# Designing a nanobody against a helix-turn-helix domain-containing protein

The target is a helix-turn-helix domain-containing protein from Enterobacterales: MKVSTQNLTNKDDIRLIRDFISQNRGGKEVIARILEAYGFTTRITLCKQLGVSQSTMANRYARDTFPADWVIVCHLETGVSLIWLSTGVGSKFVDGRDDQSVHLKRIDITNGNLTPQNDALVDISTIPEGLHSPFILTSDKTTYLADSYDGELVDGLWFIEIDGIASVRELYRFPARRVRIENGKASFECQLDDIKILGKIISQTIFF

The starting nanobody, numbered sequentially along its chain, is: EVQLVESGGGLVQAGGSLRLSCVASGITIKNDLMAWYRQPPGNERDWVATIQGSVLSYADSVKGRFTVSRDNAKNTLYLQMNSLEPEDTATYYCWDMNYDIWGQGTLVTVSS

Predicted starting complex, target first:
């Protein structure tokens, strides 16, 4: 039995492994994946690696028995996924070579100052297509997804600087190049030229 | 091709001053978030200062002694280091966040 889809969930993958163990078969395909994980071309070389006799290898291979012990050792020595070794489904590596996440730069805003932080690991599905240079901003208990921006200011939520102070503010544009800036209970007005746009806010996550 | 090149490092006595430069080529840095980091011998790379637009930010350990600045006409980032102390000894790196590139570093040694 083989499932050849990359879209299996962790629960579906575990169920599949349990089924293989319960039936105690599929070992020939697992041994082939173990050989691939080590980069070996012969089972004799694999015997040396695993510290097992050639007769043990031959018997398990011939009987098609599921080699759970060798899967564990191979995973620990090579870093290749337990799920992939056991089932052939999903990513070969657990270290993120084929994962669905990306690293984004993260900047913390504290008292108007910008402090770079360790990268944020972000699910690529939460990042809209078409962004130029996305990054993560954190301020208080709010996390923002921001993008670099070089266009005109329109109404909305922005990462800006005024008089050397960075913040995230809601802006409203008025005639004569005036802008109203809102931040909860405070609002004030300034000229458009008083504002430097540092980025466009794409999304936010607020914790209460 | 995008490149950052640091210069201006050297040996200086405690209490002295030194100015580091980071020249960018292949990009225009005036709108980028740029930072200085330093790596003391045998230690991890530590954040020193950040500049984006007119927003200047400093690590507590260098506040009041170091000044980050940018010359947009020369496409160059600077770090003015005053009142140097032996613990400022490190390799100094510039970083452009928007391109996620680093310079090769310039060594600063502060003797007591």
């Amino acid at each position: 039995m083989k499932v050849s889809t990359q879209n299996l969930t962790n629960k579906d993958d575990i169920r599949l492994i349990r089924d293989f163990i319960s039936q105690n078969r599929g070992g020939k395909e697992v041994i082939a994946r173990i050989l691939e994980a080590y980069g070996f071309t012969t089972r004799i070389t694999l015997c040396k690696q695993l510290g097992v006799s050639q007769s043990t290898m031959a018997n398990r291979y011939a009987r098609d028995t599921f080699p759970a012990d060798w899967v564990i050792v191979c995973h620990l020595e090579t870093g290749v996924s337990l799920i992939w070794l056991s089932t052939g489904v999903g990513s070969k590596f657990v270290d993120g070579r084929d994962d669905q996440s990306v690293h984004l730069k993260r900047i913390d805003i504290t008292n108007g100052n910008l402090t770079p932080q360790n990268d944020a690991l972000v699910d690529i599905s939460t990042i809209p297509e078409g962004l130029h240079s996305p990054f993560i901003l954190t301020s208080d208990k709010t996390t923002y997804l921001a993008d670099s921006y070089d266009g005109e200011l329109v109404d909305g939520l922005w990462f800006i600087e005024i008089d050397g102070i960075a913040s995230v503010r809601e802006l409203y544009r008025f005639p004569a190049r005036r802008v109203r800036i809102e931040n909860g209970k405070a609002s004030f007005e300034c000229q458009l030229d008083d504002i430097k746009i540092l980025g466009k806010i794409i999304s936010q996550t607020i914790f209460f | 091709e995008v490149q950052l090149v640091e210069s201006g490092g050297g040996l200086v006595q405690a209490g002295g001053s030194l100015r580091l430069s980071c020249v960018a080529s292949g990009i225009t840095i005036k709108n980028d978030l740029m930072a200085w980091y330093r790596q003391p011998p045998g230690n991890e790379r530590d954040w020193v200062a950040t500049i984006q637009g007119s927003v200047l930010s400093y690590a507590d350990s260098v506040k009041g002694r170091f000044t980050v600045s940018r010359d947009n006409a020369k496409n160059t980032l600077y770090l003015q280091m005053n009142s140097l102390e032996p613990e400022d000894t490190a390799t100094y790196y510039c970083w452009d966040m928007n391109y996620d590139i680093w310079g090769q570093g310039t060594l600063v040694t502060v003797s007591s």

All structures and binding effects described here are inferred by computation, and none has been observed in an experiment.

1. What does the replacement D100E do to a salt bridge? In the binder's CDR3, D100 rests against the target's K105 and pairs with its positive charge. The mutant ranks far worse than the starting design, so D100 stays. No reliable bound arrangement emerges, leaving the glutamate's contacts unknown. Since the charge is unchanged, the extra methylene group may be the difficulty, putting the carboxylate where it fits less well.

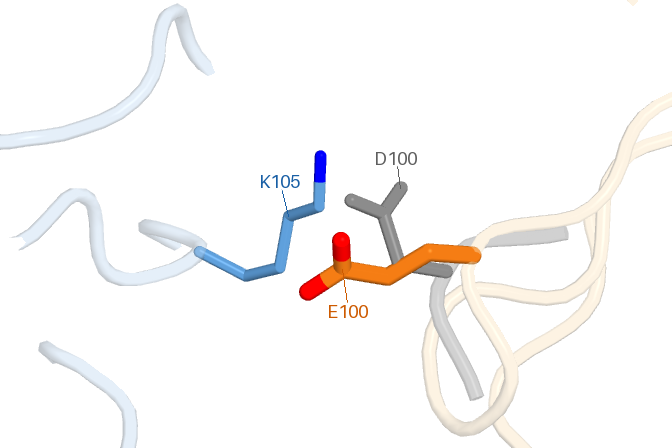
D100E beside target K105, with the old side chain in gray, the new one in orange and the target in blue. Dashes in these pictures mark polar contacts in a single prediction; the text goes by what most predictions agree on, which may be fewer bonds.

2. Can hydrophobic residues be traded for other hydrophobic residues, as in L33I+V55M? The binder's L33, in CDR1, leans on target I107, while V55, in CDR2, sits among target L114, E161, G164 and A166. The pair is predicted to diminish binding greatly and is dropped. The mutant cannot be placed on the target with confidence. Altered branching at 33 or added length at 55 could spoil the fit, but their effects cannot be separated.

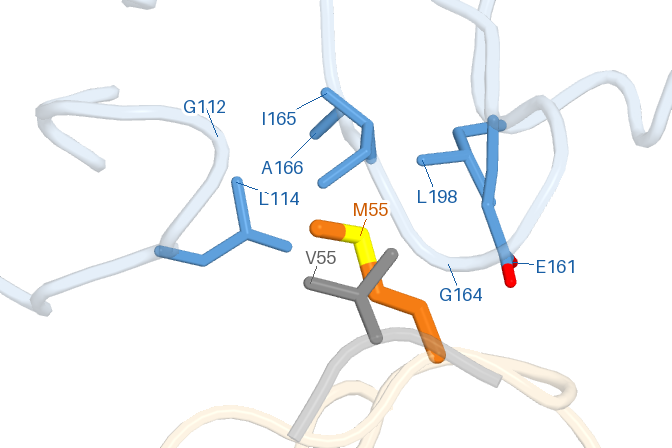
V55M among target residues including L114, E161, G164 and A166.

3. What happens when W95I exchanges an aromatic side chain in CDR3 for a smaller, branched one? The binder's W95 lies against target K105 and P116. The replacement is computed to be highly unfavorable, and tryptophan remains. I95 makes no lasting contact with the target. Binder M97 now reaches target P116, and binder N98 gains a backbone hydrogen bond with target S133, but the binder's Q52 and S57 lose their packing against target L114 and N113, respectively. Isoleucine probably cannot cover the surface that the broad indole ring does.

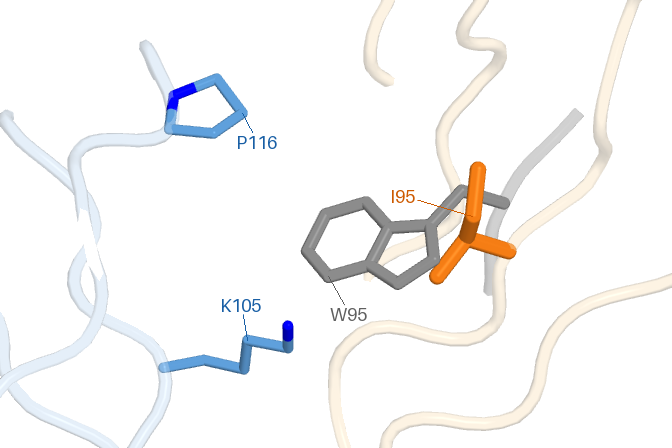
W95I with target K105 and P116.

4. How does CDR2 respond to the added hydrophobic bulk of L56F+S57I? Binder L56 only grazes target N113, whereas binder S57 nestles against target N113 and L114 and hydrogen-bonds to the L114 backbone. This mutant ranks far worse, and the starting design stands. It has no dependable pose to inspect. Isoleucine lacks serine's hydroxyl, so a lost hydrogen bond is a plausible cause, although the phenylalanine may also contribute.

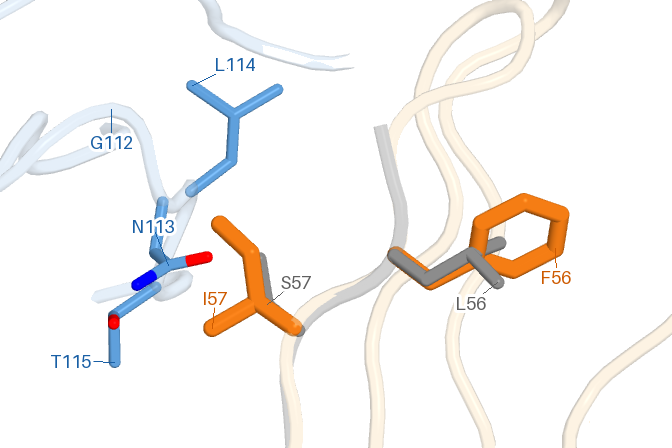
L56F+S57I laid onto the earlier design's pose, near target G112, N113, L114 and T115.

5. Does it matter if G53A+N98Q alters two residues at the fringe of the interface? The binder's G53, in CDR2, just brushes target E161 and K196, and its N98, in CDR3, scarcely reaches target S133. The pair is predicted to boost binding, and this mutant becomes the best design so far. A53 now packs against target K196, while Q98 stays as peripheral as before. Binder S57 gains a hydrogen bond to target N113, although binder Q52 and V55 lose packing with target L114 and G164, respectively, and binder S54 loses a backbone hydrogen bond with target E161. The new methyl group may suit the lysine's hydrocarbon stem, but neither replacement is tested alone.

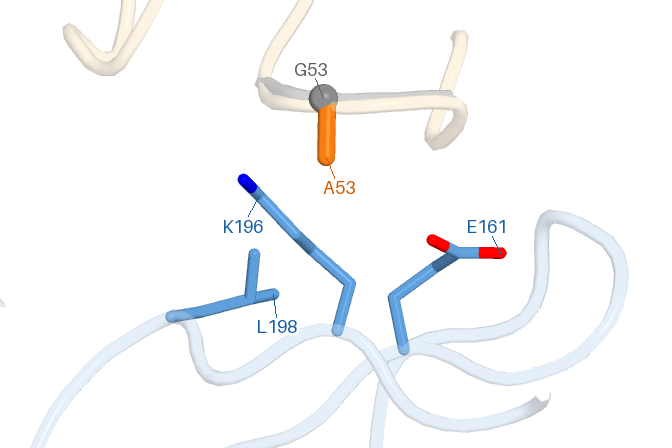
G53A near target E161, K196 and L198, with the old binder laid onto the new pose.

6. With A53 and Q98 carried forward, what comes of V55W? The binder's valine now touches target L114, E161 and A166. Tryptophan is computed to be strongly unfavorable here and is not kept. The prediction settles on no convincing complex. A likely explanation is that the space beside these strand residues accommodates a compact side chain but not a rigid double ring.

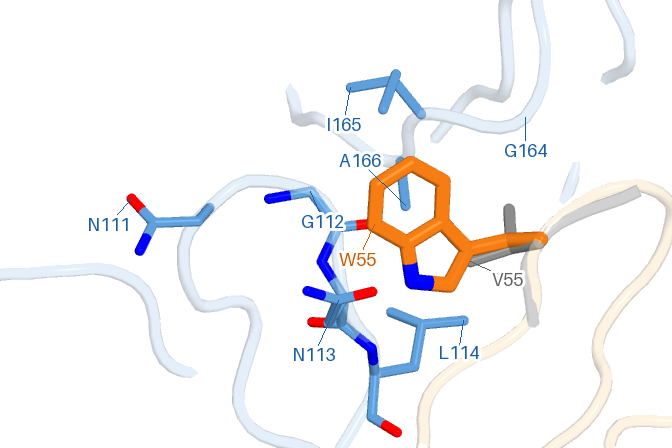
V55W laid onto the earlier design's pose, with target residues including L114, G164 and A166.

7. What about an aromatic ring elsewhere in CDR2, through Q52F? The binder's Q52 rests on target L198. The mutant ranks better and takes over as the best design so far. F52 keeps the contact with L198 and also meets target L114 and F159, while the hydrogen bond from binder S57 to target N113 disappears. The leucines and phenylalanine form a hydrophobic patch, which presumably suits a nonpolar ring more than a polar amide.

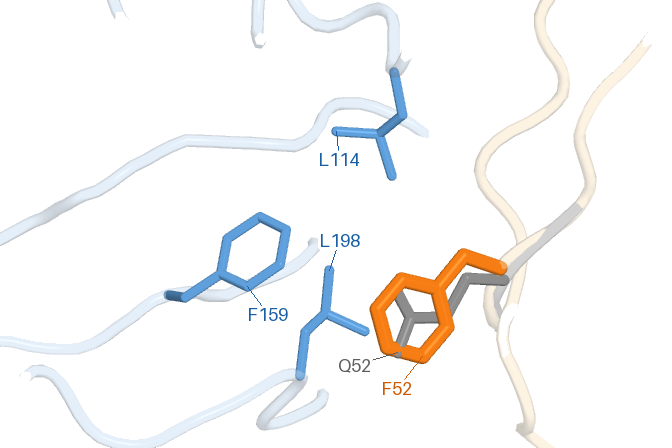
Q52F with target L114, F159 and L198.

8. How does the design, now carrying F52, fare with L56N+S57W? Binder L56 is at the edge of contact with target N113, and binder S57 still lies against N113 and L114, bonded to the latter's backbone. The combination is predicted to diminish binding sharply and is set aside. No trustworthy binding position is found. Tryptophan may be too large for a spot so near the target's main chain, though a cost from the asparagine cannot be excluded.

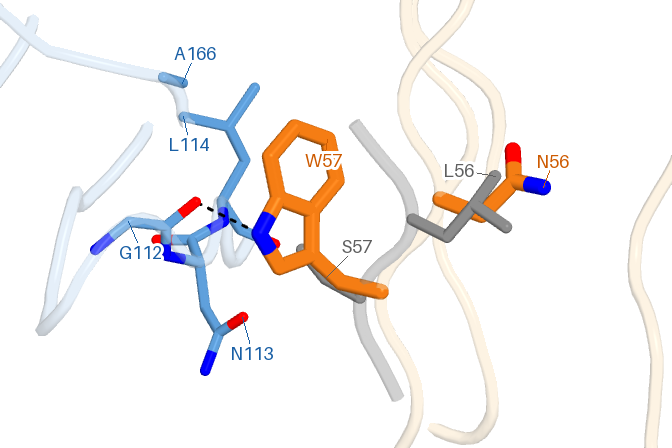
L56N+S57W near target G112, N113, L114 and A166.

9. What if F52G trades the ring for backbone flexibility? The binder's F52 covers target L114, F159 and L198. The mutant ranks far worse than the best design so far, which keeps its phenylalanine. The nanobody adopts a different pose, in which G52 merely skims target D163. With phenylalanine ahead of glutamine and glycine well behind phenylalanine, filling this hydrophobic patch seems to help hold the binder in place.

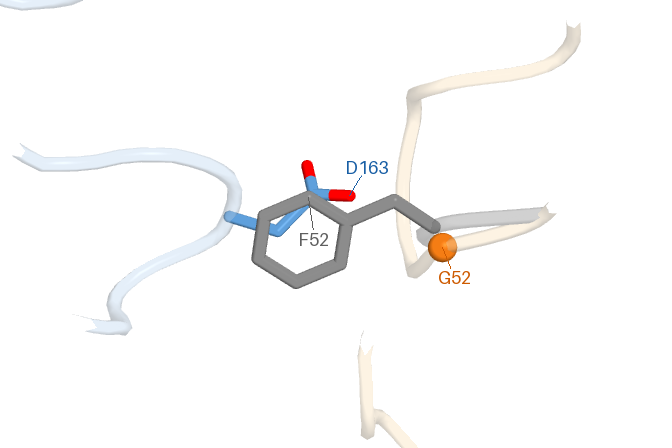
F52G near target D163, with the old binder laid onto the new pose.

10. Can CDR1 spare a side chain, as L33G requires? The binder's L33 sits against target I107. Its removal is computed to be very unfavorable, so leucine is retained. G33 has no persistent contact with the target, and a new hydrogen bond from binder S54 to target E161 does not make up the difference. The cost probably comes from uncovering I107, and glycine may also loosen the loop.

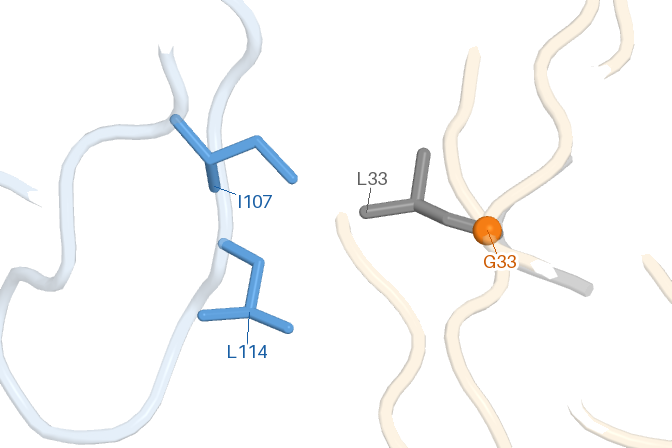
L33G with target I107 and L114.

11. Would CDR3 benefit from another aromatic residue, through M97F? The binder's M97 fits against target K105, I107 and F135. The replacement is predicted to diminish binding, and methionine stays. F97 touches the same residues, so the contacts alone do not explain the decline. Perhaps a flexible chain follows this surface more closely than a flat ring can.

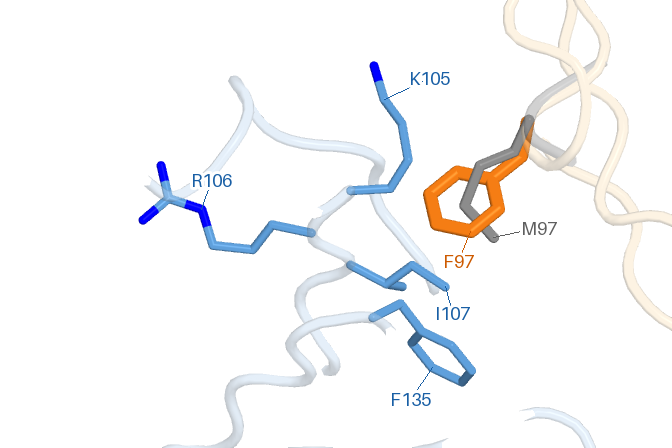
M97F near target K105, R106, I107 and F135, with the old binder laid onto the new pose.

12. What follows when V55I+D100K combines a small enlargement with a charge reversal? Binder V55 contacts target L114, E161 and A166, and binder D100 forms the salt bridge with target K105. The mutant ranks far worse, and neither replacement is adopted. Its placement on the target is too uncertain to give contacts. A lysine facing K105 would be expected to turn attraction into repulsion, but the isoleucine's share of the loss is unknown.

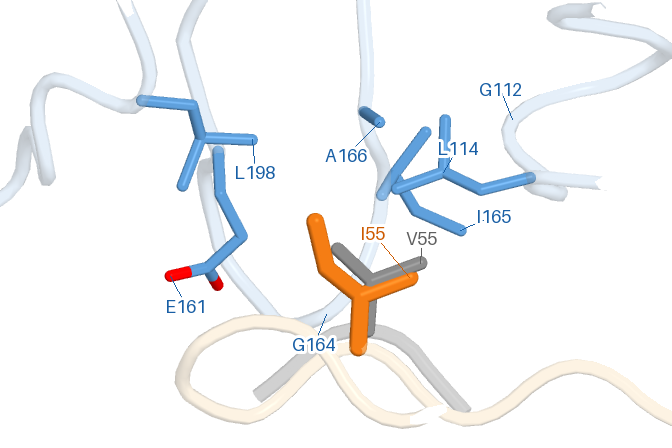
V55I laid onto the earlier design's pose, with target residues including L114, E161 and A166.

13. Does that lysine behave differently with a polar partner, in S57N+D100K? Here the binder gives up both the serine that lies along target N113 and L114 and the aspartate paired with target K105. The pair is computed to be strongly unfavorable, leaving the best design so far unchanged. Again there is no credible model of the complex. The shared charge reversal is a natural suspect, yet it is never tested alone, and asparagine may also disturb the hydrogen bond to the L114 backbone.

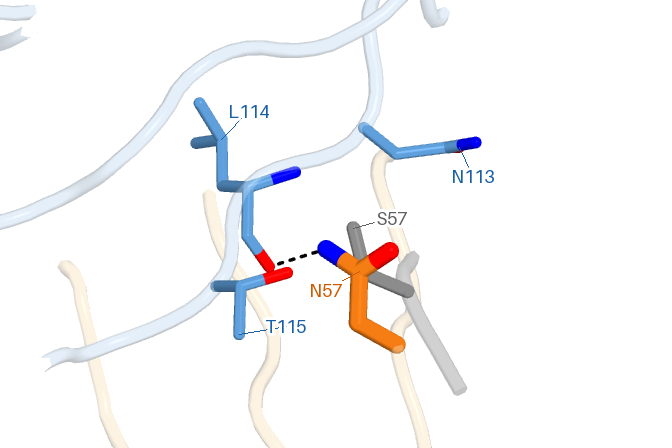
S57N beside target N113, L114 and T115.

14. What does position 57 reveal when S57D changes it alone? The binder's serine packs against target N113 and L114 and makes its hydrogen bond to the L114 main chain. Aspartate is predicted to diminish binding severely, so serine is kept. No well-defined pose results, but this time the loss belongs to position 57. A carboxylate cannot donate a hydrogen bond as a hydroxyl can, and burying its charge against the target's strand is probably costly.

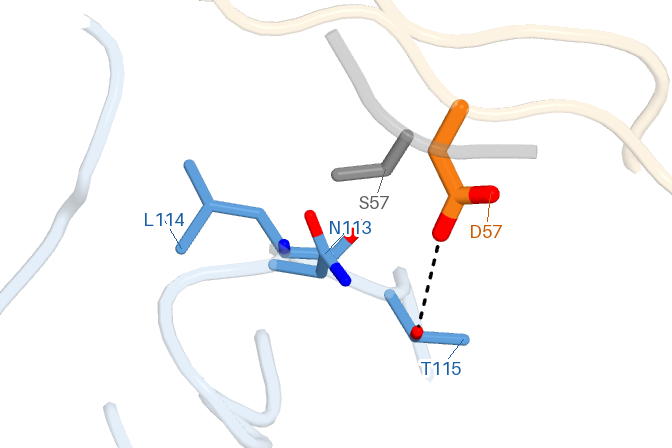
S57D beside target N113, L114 and T115.

15. How sensitive is the neighboring position to L56I? The binder's L56 makes only glancing contact with target N113. The mutant ranks about the same as the best design so far, which retains leucine. I56 touches N113 just as lightly. Moving a branch on a side chain so little involved in the interface apparently makes little difference.

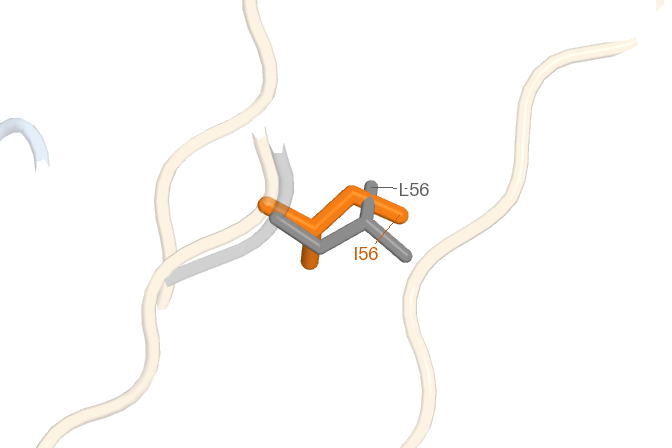
L56I, with the old binder laid onto the new pose and no target residue close enough to be drawn.

16. What is the effect of S54Y+S57T, which enlarges two CDR2 serines while keeping a hydroxyl on each? Binder S54 hardly meets target E161 and G164, while binder S57 has its packing with target N113 and L114 and its backbone hydrogen bond. The mutant ranks worse, and both serines remain. Y54 now lies against E161, and T57 preserves the serine's contacts, including the hydrogen bond, so the contacts offer no clear reason. Either larger side chain might introduce strain, and this pair cannot tell us which.

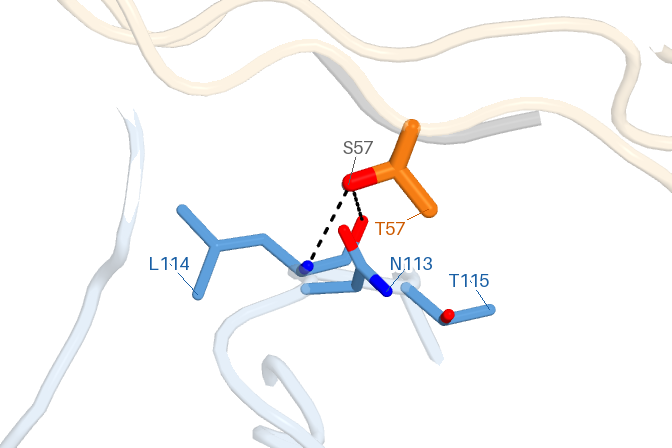
S57T beside target N113, L114 and T115.

The best design overall carries Q52F+G53A+N98Q. It ranks far better than the starting nanobody, and its interface is predicted with confidence.

Its sequence is: EVQLVESGGGLVQAGGSLRLSCVASGITIKNDLMAWYRQPPGNERDWVATIFASVLSYADSVKGRFTVSRDNAKNTLYLQMNSLEPEDTATYYCWDMQYDIWGQGTLVTVSS

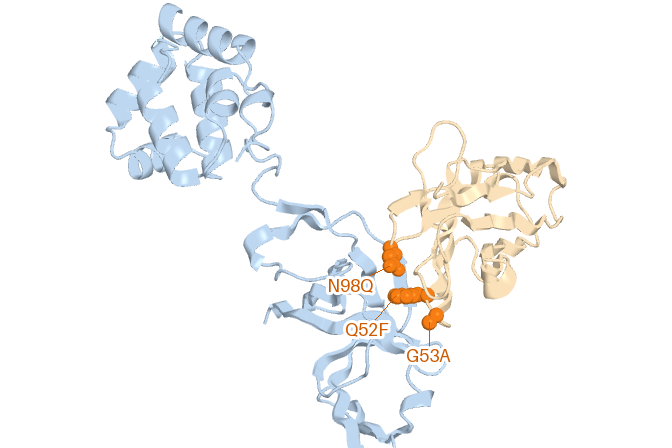
The whole final complex, with the target in pale blue, the binder in pale orange and the side chains that differ from the start as orange spheres.

So what does this target want from a binder? The predictions favor hydrophobic side chains of the appropriate shape over its strands: phenylalanine at binder position 52 for target L114, F159 and L198, leucine at 33 for target I107, tryptophan at 95 for target P116 and nearby K105, and methionine at 97 for target K105, I107 and F135. They also favor a compact valine at 55, beside target L114, E161 and A166. Alanine at 53, against target K196, is favored together with glutamine at 98. The binder's framework W47 rests on target T115 and P116, but is never varied.

Among polar contacts, the predictions favor a small serine at 57, hydrogen-bonded to the target's L114 backbone, and a short, acidic aspartate at 100, paired with target K105. They argue against stripping the side chain from 33 or 52, shrinking 95 to isoleucine, putting tryptophan at 55 or phenylalanine at 97, placing a negative charge at 57, or lengthening the acid at 100. Bulky residues at 57 and lysine at 100 also look best avoided, although that evidence comes only from paired replacements.